The target is a DUF370 domain-containing protein from Clostridiaceae; the sequence shown may be one domain of it.

Target sequence: MFLHLGENVAIPIKDIIGIFDIDSSMYGSDTAQFLRLAEEDGFVERITKEKPKSFVIAEVNKKSKIYLSQISSATLTKRSGIDYDL

Starting binder, the first parent sequence: SELEEAMAEMRELFAKKGLADENGKATFSERGLRIAAEAFREKEERGEDVDDALEILLRFLQKRQEKAKQ

The predicted pose of the binder on its target:
């Protein structure tokens, strides 16, 4: 029903669009720049002050948010039961 | 099916950008995958010169949010 993203932040699983891994070793500048631009536009909710391991894109009442979480994408995916792996 | 075609297309795009691998795959809900497919179709119809899957999705979501404000 809800997915816990850390720091007392939880979102309805039904509102999740996708769960994505942040791979620092494979991470090109494109994804980092994308997240930085999204943060400047107010799309991003930073859950932790530490480097995130994952980001979750959700749409609640047609309002989009990107959540930066210290919890790995593999763990969040398993807990959510979301099925469409790429 | 339309959903399976969208998954294959998204898988290809994410793989090109290193955002999908066997240990850190991008995972979509069914609703999320349908939104992504719609975003992709719109990008193709408009002839936009953007092939970053996350940027395509973000731009589409921004448009949805702006439309909801109207």
């Amino acid at each position: 029903m809800f997915l816990h993203l850390g720091e007392n932040v939880a979102i309805p699983i039904k509102d999740i669009i996708g769960i994505f891994d942040i791979d620092s070793s494979m991470y090109g500048s494109d994804t980092a720049q994308f997240l930085r631009l999204a943060e400047e536009d107010g799309f991003v909710e930073r859950i932790t002050k530490e480097k995130p391991k994952s980001f979750v894109i959700a749409e609640v009442n047609k309002k989009s948010k990107i959540y930066l979480s210290q919890i790995s994408s593999a763990t969040l995916t398993k807990r959510s039961g979301i099925d469409y792996d790429l | 099916s339309e959903l399976e075609e969208a998954m294959a297309e998204m898988r290809e795009l994410f793989a090109k950008k290193g955002l999908a691998d066997e240990n850190g795959k991008a995972t979509f809900s069914e609703r999320g995958l349908r939104i992504a497919a719609e975003a992709f179709r719109e990008k193709e119809e408009r002839g936009e010169d953007v092939d970053d899957a996350l940027e395509i999705l973000l731009r589409f979501l921004q448009k949805r949010q702006e439309k909801a404000k109207q």

Every statement about structure or binding here comes from a model's calculation; none of it has been measured at the bench.

## Trial 1: Glu55

The mutation is p.Glu55Trp, in the binder's third helix. In the parent sequence, Glu55 only just reaches the target's Phe34.

Computed binding stays about level, so the parent sequence is kept. Trp55 now lies against the target's Phe34 and Leu37, as a large aromatic side chain can. That extra contact brings no predicted gain, and the contacts don't show why.

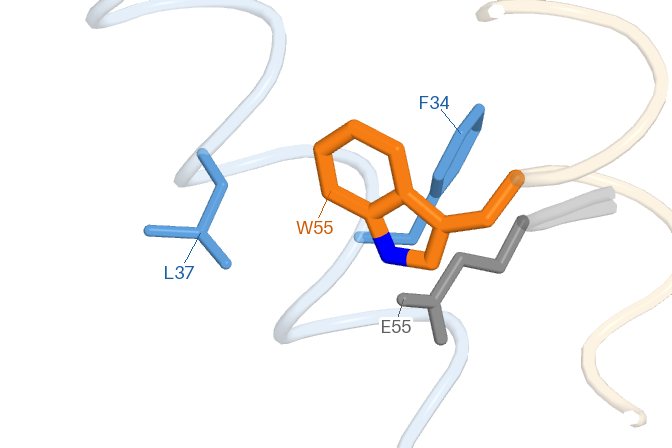
Close-up of p.Glu55Trp, with the old side chain in gray, the new one in orange and the target's Phe34 and Leu37 in blue. Only one of the repeated predictions is pictured each time, with dashes for its possible hydrogen bonds; some don't hold up in repeat predictions, and the text doesn't count them.

## Trial 2: Leu19 and Ala26

The mutations are p.Leu19Ala + p.Ala26Lys. Leu19, in a loop, has slight contact with the target's Thr31. Ala26, in the binder's strand, sits against the target's Phe20 and Leu86 and shares a backbone-to-backbone hydrogen bond with Leu86.

The double mutant is expected to be a much weaker binder, and the parent sequence stands. The model finds no reliable placement for it, so there are no new contacts to read. Lysine is long and charged, which probably suits the nonpolar surroundings of position 26 badly, but the pair doesn't separate its effect from that of Leu19.

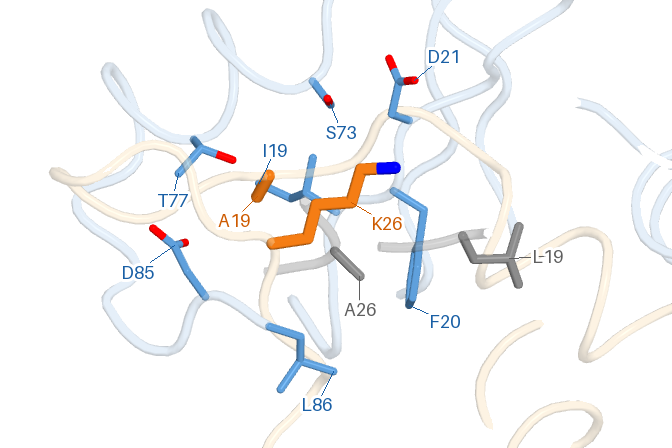
Close-up of p.Leu19Ala + p.Ala26Lys laid onto the earlier design's pose, with the target's Phe20, Asp21 and Leu86 among the residues drawn.

## Trial 3: Leu54 and Gln62

The mutations are p.Leu54His + p.Gln62Glu, both in helix 3. Leu54 nestles among three target aromatics, Phe20, Phe34 and Phe55. Gln62 hydrogen-bonds to the target's Asp41 and touches Phe43.

The predicted effect is strongly negative, and the parent sequence is unchanged. Once more the modelled complex is too uncertain to yield contacts. Histidine is more polar than leucine, and glutamate would put a negative charge near Asp41; either could plausibly hurt, and the trial can't say which does.

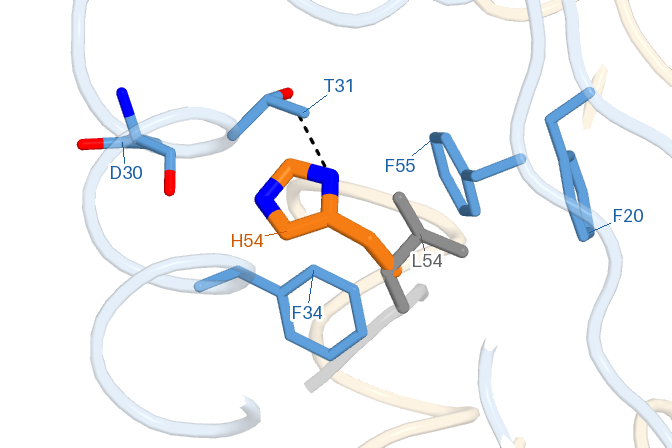
Close-up of p.Leu54His, with the target's Phe20, Phe34 and Phe55 among the residues drawn.

## Trial 4: Leu61

The mutation is p.Leu61Gln, further along helix 3. Leu61 rests on the target's Ile17.

By the model, the variant is less likely to bind, and the parent sequence is retained. Yet Gln61 touches more than leucine did: Ile17, Ile57 and Ser64 of the target, with a hydrogen bond to Ser64. The neighboring binder residues Leu57 and Leu58 also pick up contacts, with Ile17 and Ile57 respectively. A likely reason for the loss is that a polar side chain fits less well beside the two isoleucines, whatever it gains at Ser64.

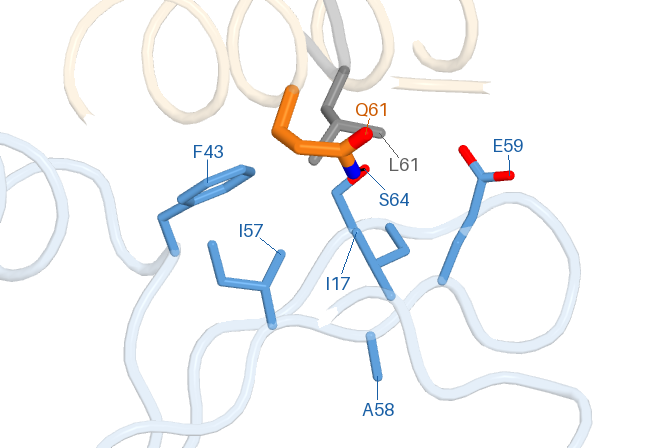
Close-up of p.Leu61Gln, with the target's Ile17, Ile57 and Ser64 among the residues drawn.

## Trial 5: Leu33 and Glu55

The mutations are p.Leu33Ile + p.Glu55Gln. Leu33, in helix 2, lies against the target's Tyr84. Glu55 is the residue from the first trial, at the margin of Phe34.

This is a far poorer predicted binder, and the parent sequence carries on. The model gives no dependable arrangement of the two chains. Leucine and isoleucine are equally nonpolar and alike in size, differing mainly in shape, so the size of the drop is not explained by the contacts, nor can it be assigned to one mutation.

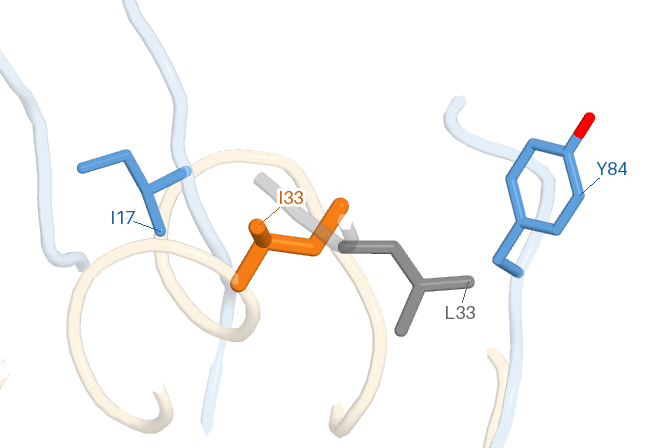
Close-up of p.Leu33Ile laid onto the earlier design's pose, with the target's Ile17 and Tyr84 drawn.

## Trial 6: Asp52 and Ala53

The mutations are p.Asp52Asn + p.Ala53Pro, where a loop meets helix 3. Asp52 sits near the target's Asp30, a residue of the same negative charge. Ala53 has no lasting contact with the target.

Computed binding goes up, and the double mutant becomes the new parent sequence. Asn52 remains close to Asp30 but touches it only lightly, and Pro53 is as free of the target as alanine was. Elsewhere, the binder's Thr27 reaches the target's Asp83, while its Arg64 comes near Lys62, a like charge. Removing the repulsion at Asp30 is a reasonable explanation, though proline's share is unknown.

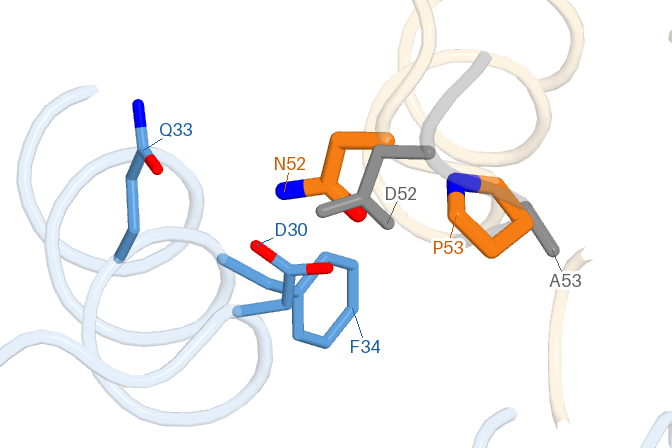
Close-up of p.Asp52Asn + p.Ala53Pro, with the target's Asp30, Gln33 and Phe34 drawn.

## Trial 7: Leu61 and Ala68

The mutations are p.Leu61Ser + p.Ala68Val, both in helix 3. In the current parent sequence, Leu61 touches the target's Ile17 and Ser64, and Ala68 touches Lys62.

The variant is expected to be a much weaker binder, and it is set aside. Ser61 hydrogen-bonds to Ser64 but no longer reaches Ile17; Val68 has no steady contact. The side chains of the binder's Ser29 and Gln65 also lose hydrogen bonds to the target's backbone, at Ile17 and Ser64. Serine is small and polar, so the lost nonpolar contact at Ile17 probably matters, with valine's part unresolved.

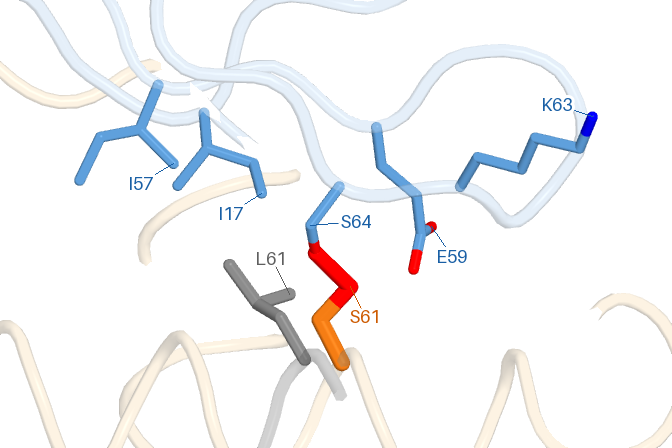
Close-up of p.Leu61Ser, with the target's Ile17 and Ser64 among the residues drawn.

## Trial 8: Ser29 and Asn52

The mutations are p.Ser29Val + p.Asn52Arg. Ser29 follows the binder's strand. Its side chain hydrogen-bonds to the target's backbone at Ile16 and Ile17, its own backbone bonds to that of Ile17, and it touches Ile82. Asn52 lies lightly by Asp30.

The model rates this far less likely to bind, so the parent sequence remains. No trustworthy pose emerges. Valine has no hydroxyl and can't replace serine's side-chain hydrogen bonds, which may be the main cost. Arginine's positive charge near Asp30 is at least not enough to rescue the pair.

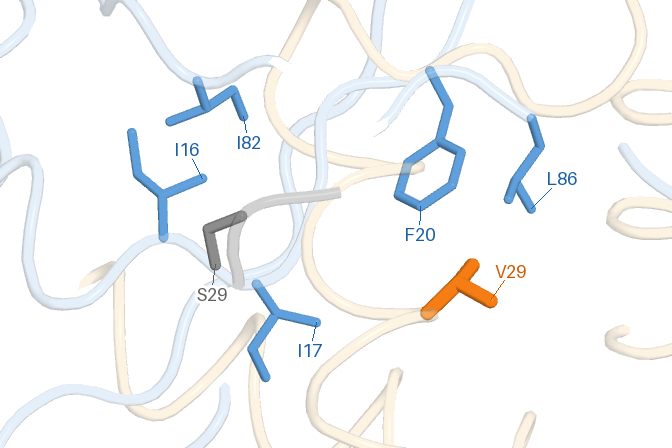
Close-up of p.Ser29Val laid onto the earlier design's pose, with the target's Ile16, Ile17 and Ile82 among the residues drawn.

## Trial 9: Phe28 and Leu57

The mutations are p.Phe28Tyr + p.Leu57Val. Phe28, in the strand, fits against the target's Ile17, Phe20 and Leu86, and its backbone hydrogen-bonds to that of Tyr84. Leu57, in helix 3, grazes Ile17 and Ile57.

The pair is a poorer predicted binder, and the parent sequence holds. Tyr28 keeps only Leu86, and Val57 has no steady contact. The binder's Thr27 also loses Asp83, and its Gln65 loses Lys63. Tyrosine adds a polar hydroxyl to phenylalanine's ring, perhaps unwelcome among nonpolar neighbors, but Leu57 changed too.

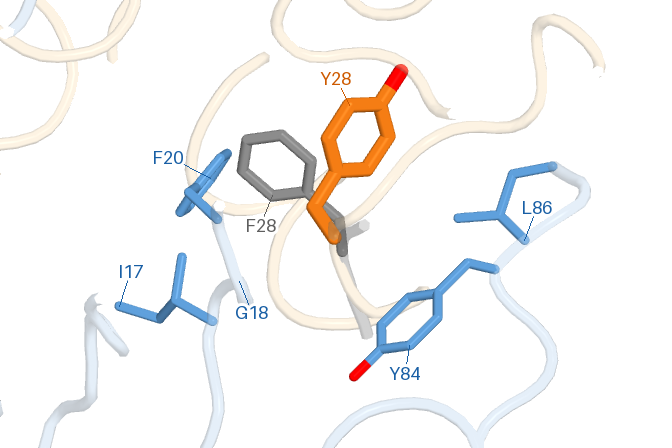
Close-up of p.Phe28Tyr, with the target's Ile17, Phe20, Tyr84 and Leu86 among the residues drawn.

## Trial 10: Val50 and Asp51

The mutations are p.Val50Ile + p.Asp51Glu, in the loop before helix 3. Neither residue has a steady contact with the target.

The predicted effect is positive, and this double mutant is the new parent sequence. Ile50 and Glu51 still don't touch the target. The new contacts are elsewhere in the binder: Met7 meets Asp85, Arg11's side chain hydrogen-bonds to the backbone of Asp85, and Ala26 meets Leu86. Both mutations preserve the character of the side chain and lengthen it slightly; how that leads to a gain is not visible in the contacts.

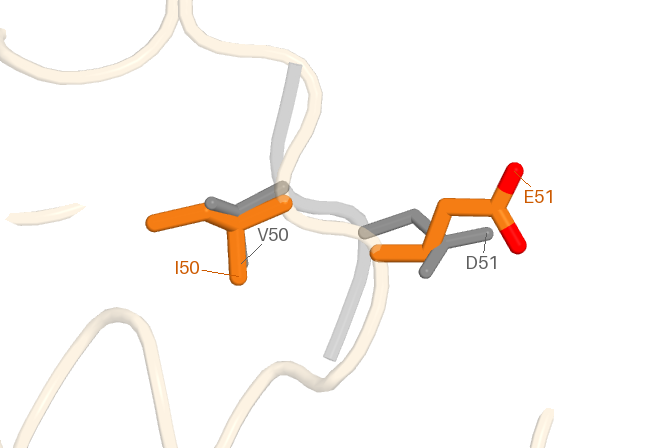
Close-up of p.Val50Ile + p.Asp51Glu, with no target residue close enough to be drawn.

## Trial 11: Lys17

The mutation is p.Lys17Arg, in helix 1. Lys17 forms a salt bridge with the target's Asp30.

The variant is expected to be a stronger binder and becomes the parent sequence. Arg17 keeps the salt bridge and also lies against Asp30. Around it, the binder's Leu19 touches Asp30, Asn52 hydrogen-bonds to Gln33 and Leu58 reaches Leu37, while Phe14 gives up Phe20. Arginine keeps the positive charge on a larger side chain, which probably helps it hold this acidic residue.

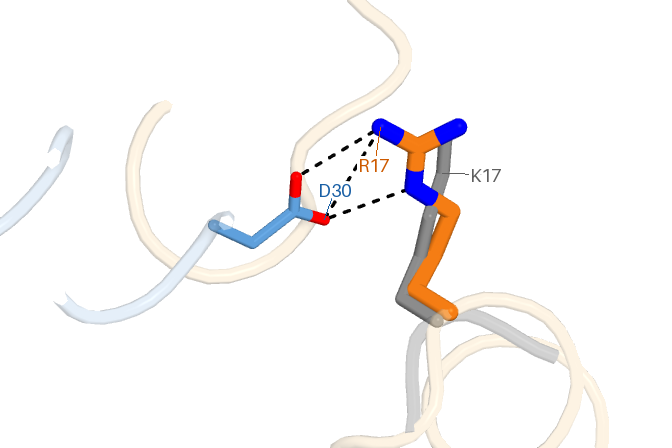
Close-up of p.Lys17Arg, with the target's Asp30 drawn.

## Trial 12: Glu30

The mutation is p.Glu30Gln, in helix 2. Glu30 sits against the target's Tyr84.

Computed binding goes down sharply, and the parent sequence stays. Gln30 has no steady contact. The binder's Leu3 also loses Tyr84, Met7 loses Asp85, and Arg17 no longer lies against Asp30. Two gains, a salt bridge from Lys25 to Asp23 and a hydrogen bond from Thr27 to Thr77, don't compensate. Glutamine is nearly glutamate's size but uncharged, so the negative charge seems to matter, although the contacts show no charged partner for it.

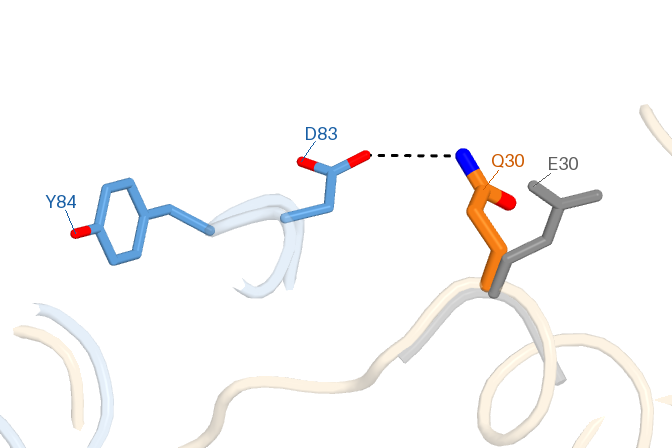
Close-up of p.Glu30Gln, with the target's Asp83 and Tyr84 drawn.

## Trial 13: Asn52 and Leu57

The mutations are p.Asn52Thr + p.Leu57Ser. By now Asn52 touches Asp30, its side chain hydrogen-bonds to Asp30's backbone, and it also bonds to Gln33. Leu57 still only skims Ile17 and Ile57.

The double mutant is a far poorer predicted binder and is not carried forward. The model can't place it with confidence. Threonine lacks asparagine's amide, so it may not replace those hydrogen bonds; serine is smaller and more polar than leucine. Either could contribute.

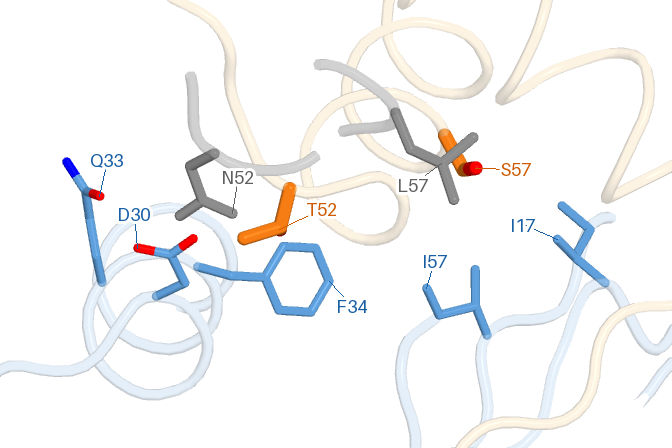
Close-up of p.Asn52Thr + p.Leu57Ser laid onto the earlier design's pose, with the target's Ile17, Asp30, Gln33 and Ile57 among the residues drawn.

## Trial 14: Arg31

The mutation is p.Arg31Asn, in helix 2. Arg31 makes a salt bridge with the target's Glu59, and its side chain also hydrogen-bonds to that residue's backbone.

The prediction hardly moves, and the parent sequence is kept. Asn31 has no steady contact, so an entire salt bridge disappears at little computed cost. One possible reason is that the binder's Arg64 can also pair with Glu59.

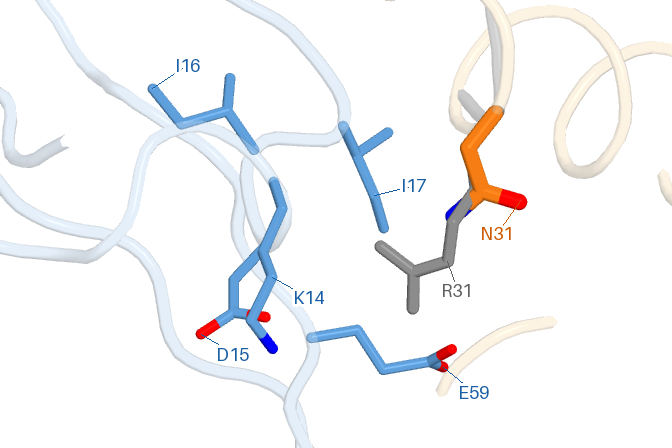
Close-up of p.Arg31Asn, with the target's Glu59 among the residues drawn.

## Trial 15: Ala68

The mutation is p.Ala68Ser, near the end of helix 3. Ala68 touches the target's Lys62.

By the model, the variant is about as likely to bind as before, and the parent sequence is unchanged. Ser68 still touches Lys62. Both side chains are small, which fits the flat result.

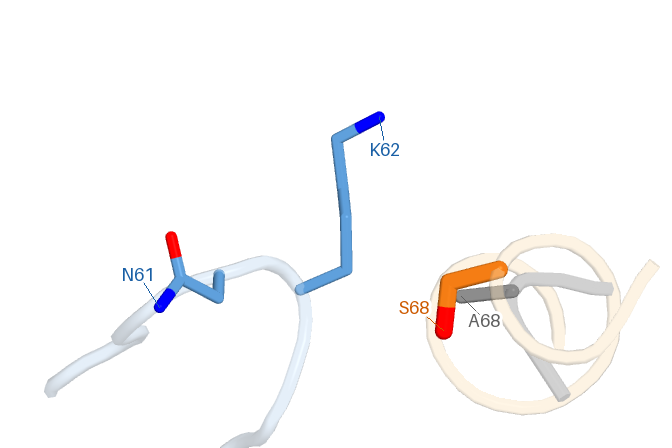
Close-up of p.Ala68Ser, with the target's Asn61 and Lys62 drawn.

## Trial 16: Ser29 and Leu57

The mutations are p.Ser29Met + p.Leu57Met. Ser29 still has its side-chain hydrogen bonds to the backbone of Ile16 and Ile17, its backbone bond to Ile17 and its contact with Ile82. Leu57 is at the fringe of Ile17 and Ile57.

A large drop in binding is predicted, and the parent sequence continues. The pose is again too unsure to interpret. Methionine, like valine, has no hydroxyl to replace serine's, and it is much bulkier. That is the likelier cause, though Leu57 changed as well.

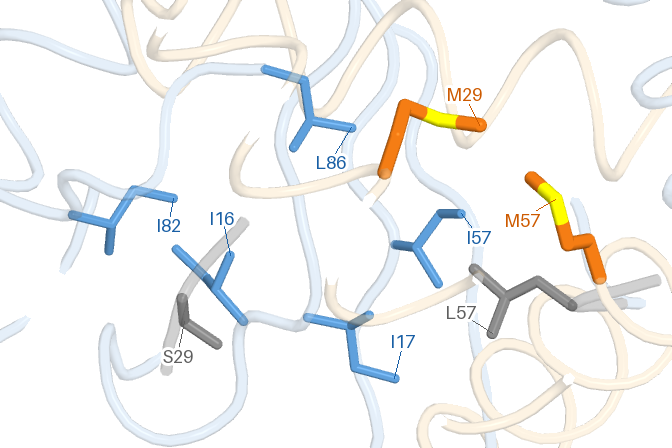
Close-up of p.Ser29Met + p.Leu57Met laid onto the earlier design's pose, with the target's Ile16, Ile17, Ile57 and Ile82 among the residues drawn.

## Trial 17: Ala26 and Phe28

The mutations are p.Ala26Glu + p.Phe28Tyr, both in the strand. Ala26 contacts Phe20 and Leu86 and shares a backbone hydrogen bond with Leu86. Phe28 contacts Ile17, Phe20 and Leu86, with a backbone bond to Tyr84.

The variant is expected to be a much weaker binder, and the parent sequence survives. Glu26 and Tyr28 each keep only Phe20, and both backbone bonds are gone. So are the binder's contacts from Met7 to Asp85 and Ala20 to Leu86, and Lys25's backbone bond to Asp21. A charged side chain probably sits poorly beside Phe20 and Leu86, but the two mutations can't be untangled.

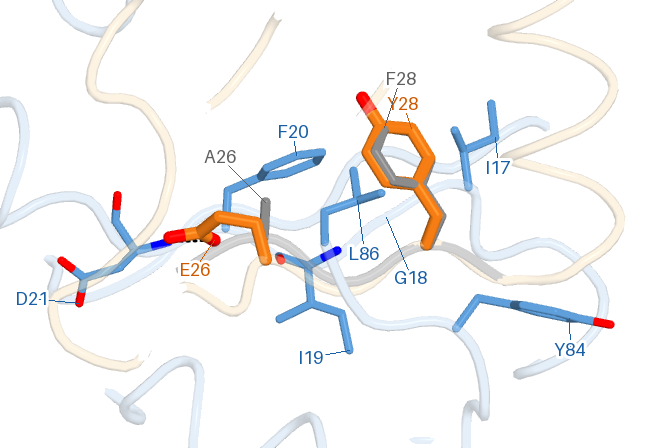
Close-up of p.Ala26Glu + p.Phe28Tyr, with the target's Ile17, Phe20, Tyr84 and Leu86 among the residues drawn.

## Trial 18: Leu3 and Asp21

The mutations are p.Leu3Met + p.Asp21Met. Leu3, in helix 1, lies on the target's Tyr84. Asp21, in a loop, is barely in reach of Leu86.

The predicted effect is negative, and the parent sequence is retained. Met3 still touches Tyr84, and Met21 comes only marginally near Asp23. Asn52 loses its hydrogen bond to Gln33. These small shifts don't clearly explain the result.

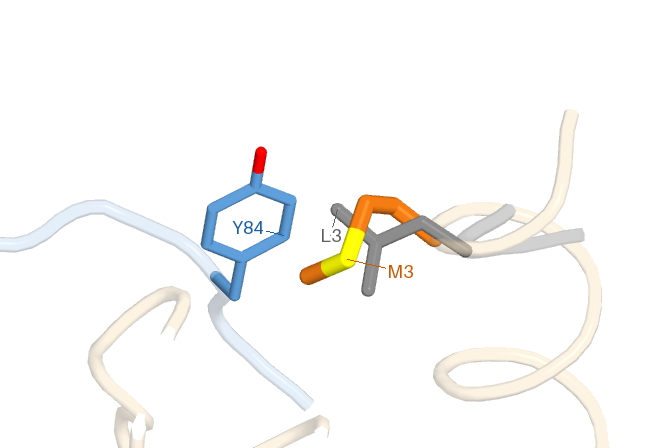
Close-up of p.Leu3Met, with the target's Tyr84 drawn.

## What this target wants from a binder

The overall best design is the parent sequence that came out of the p.Lys17Arg trial. It combines p.Lys17Arg + p.Val50Ile + p.Asp51Glu + p.Asp52Asn + p.Ala53Pro, and is predicted to bind far better than the start.

Final design: SELEEAMAEMRELFAKRGLADENGKATFSERGLRIAAEAFREKEERGEDIENPLEILLRFLQKRQEKAKQ

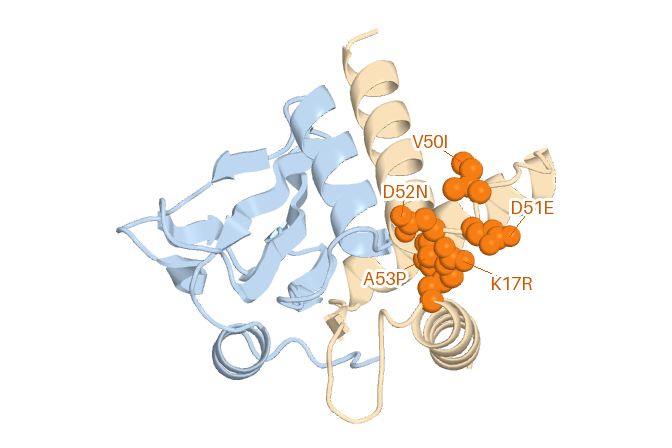
The whole final complex, with the target in pale blue, the binder in pale orange and the side chains that differ from the start as orange spheres.

The predictions favor a nonpolar core facing the target's Ile17, Phe20, Phe34, Phe55, Tyr84 and Leu86. Leu61 is the best supported position: glutamine alone lowers the prediction, and serine does so in a pair. Keeping Leu33, Leu54 and Phe28 is also favored, though each was changed only alongside another residue. At Ala26, a small side chain looks best; lysine and glutamate both appeared in much weaker predicted pairs.

Polar positions need specific groups. Ser29 seems to need its hydroxyl, since valine and methionine both came with large drops, each in a pair. Glu30 should stay glutamate, a result that rests on a single mutation. Near the target's Asp30, the predictions favor arginine at position 17 and an uncharged asparagine at 52; arginine and threonine at 52 did badly, but always with a partner mutation. Gln62 by Asp41 is best left alone, with similar doubt.

Some positions are forgiving. Tryptophan at 55, asparagine at 31 and serine at 68 change little, so extra contact or a lost salt bridge is a poor guide by itself. What to avoid, then, is charge or added polarity against the nonpolar core, negative charge near Asp30, and the loss of Ser29's hydroxyl.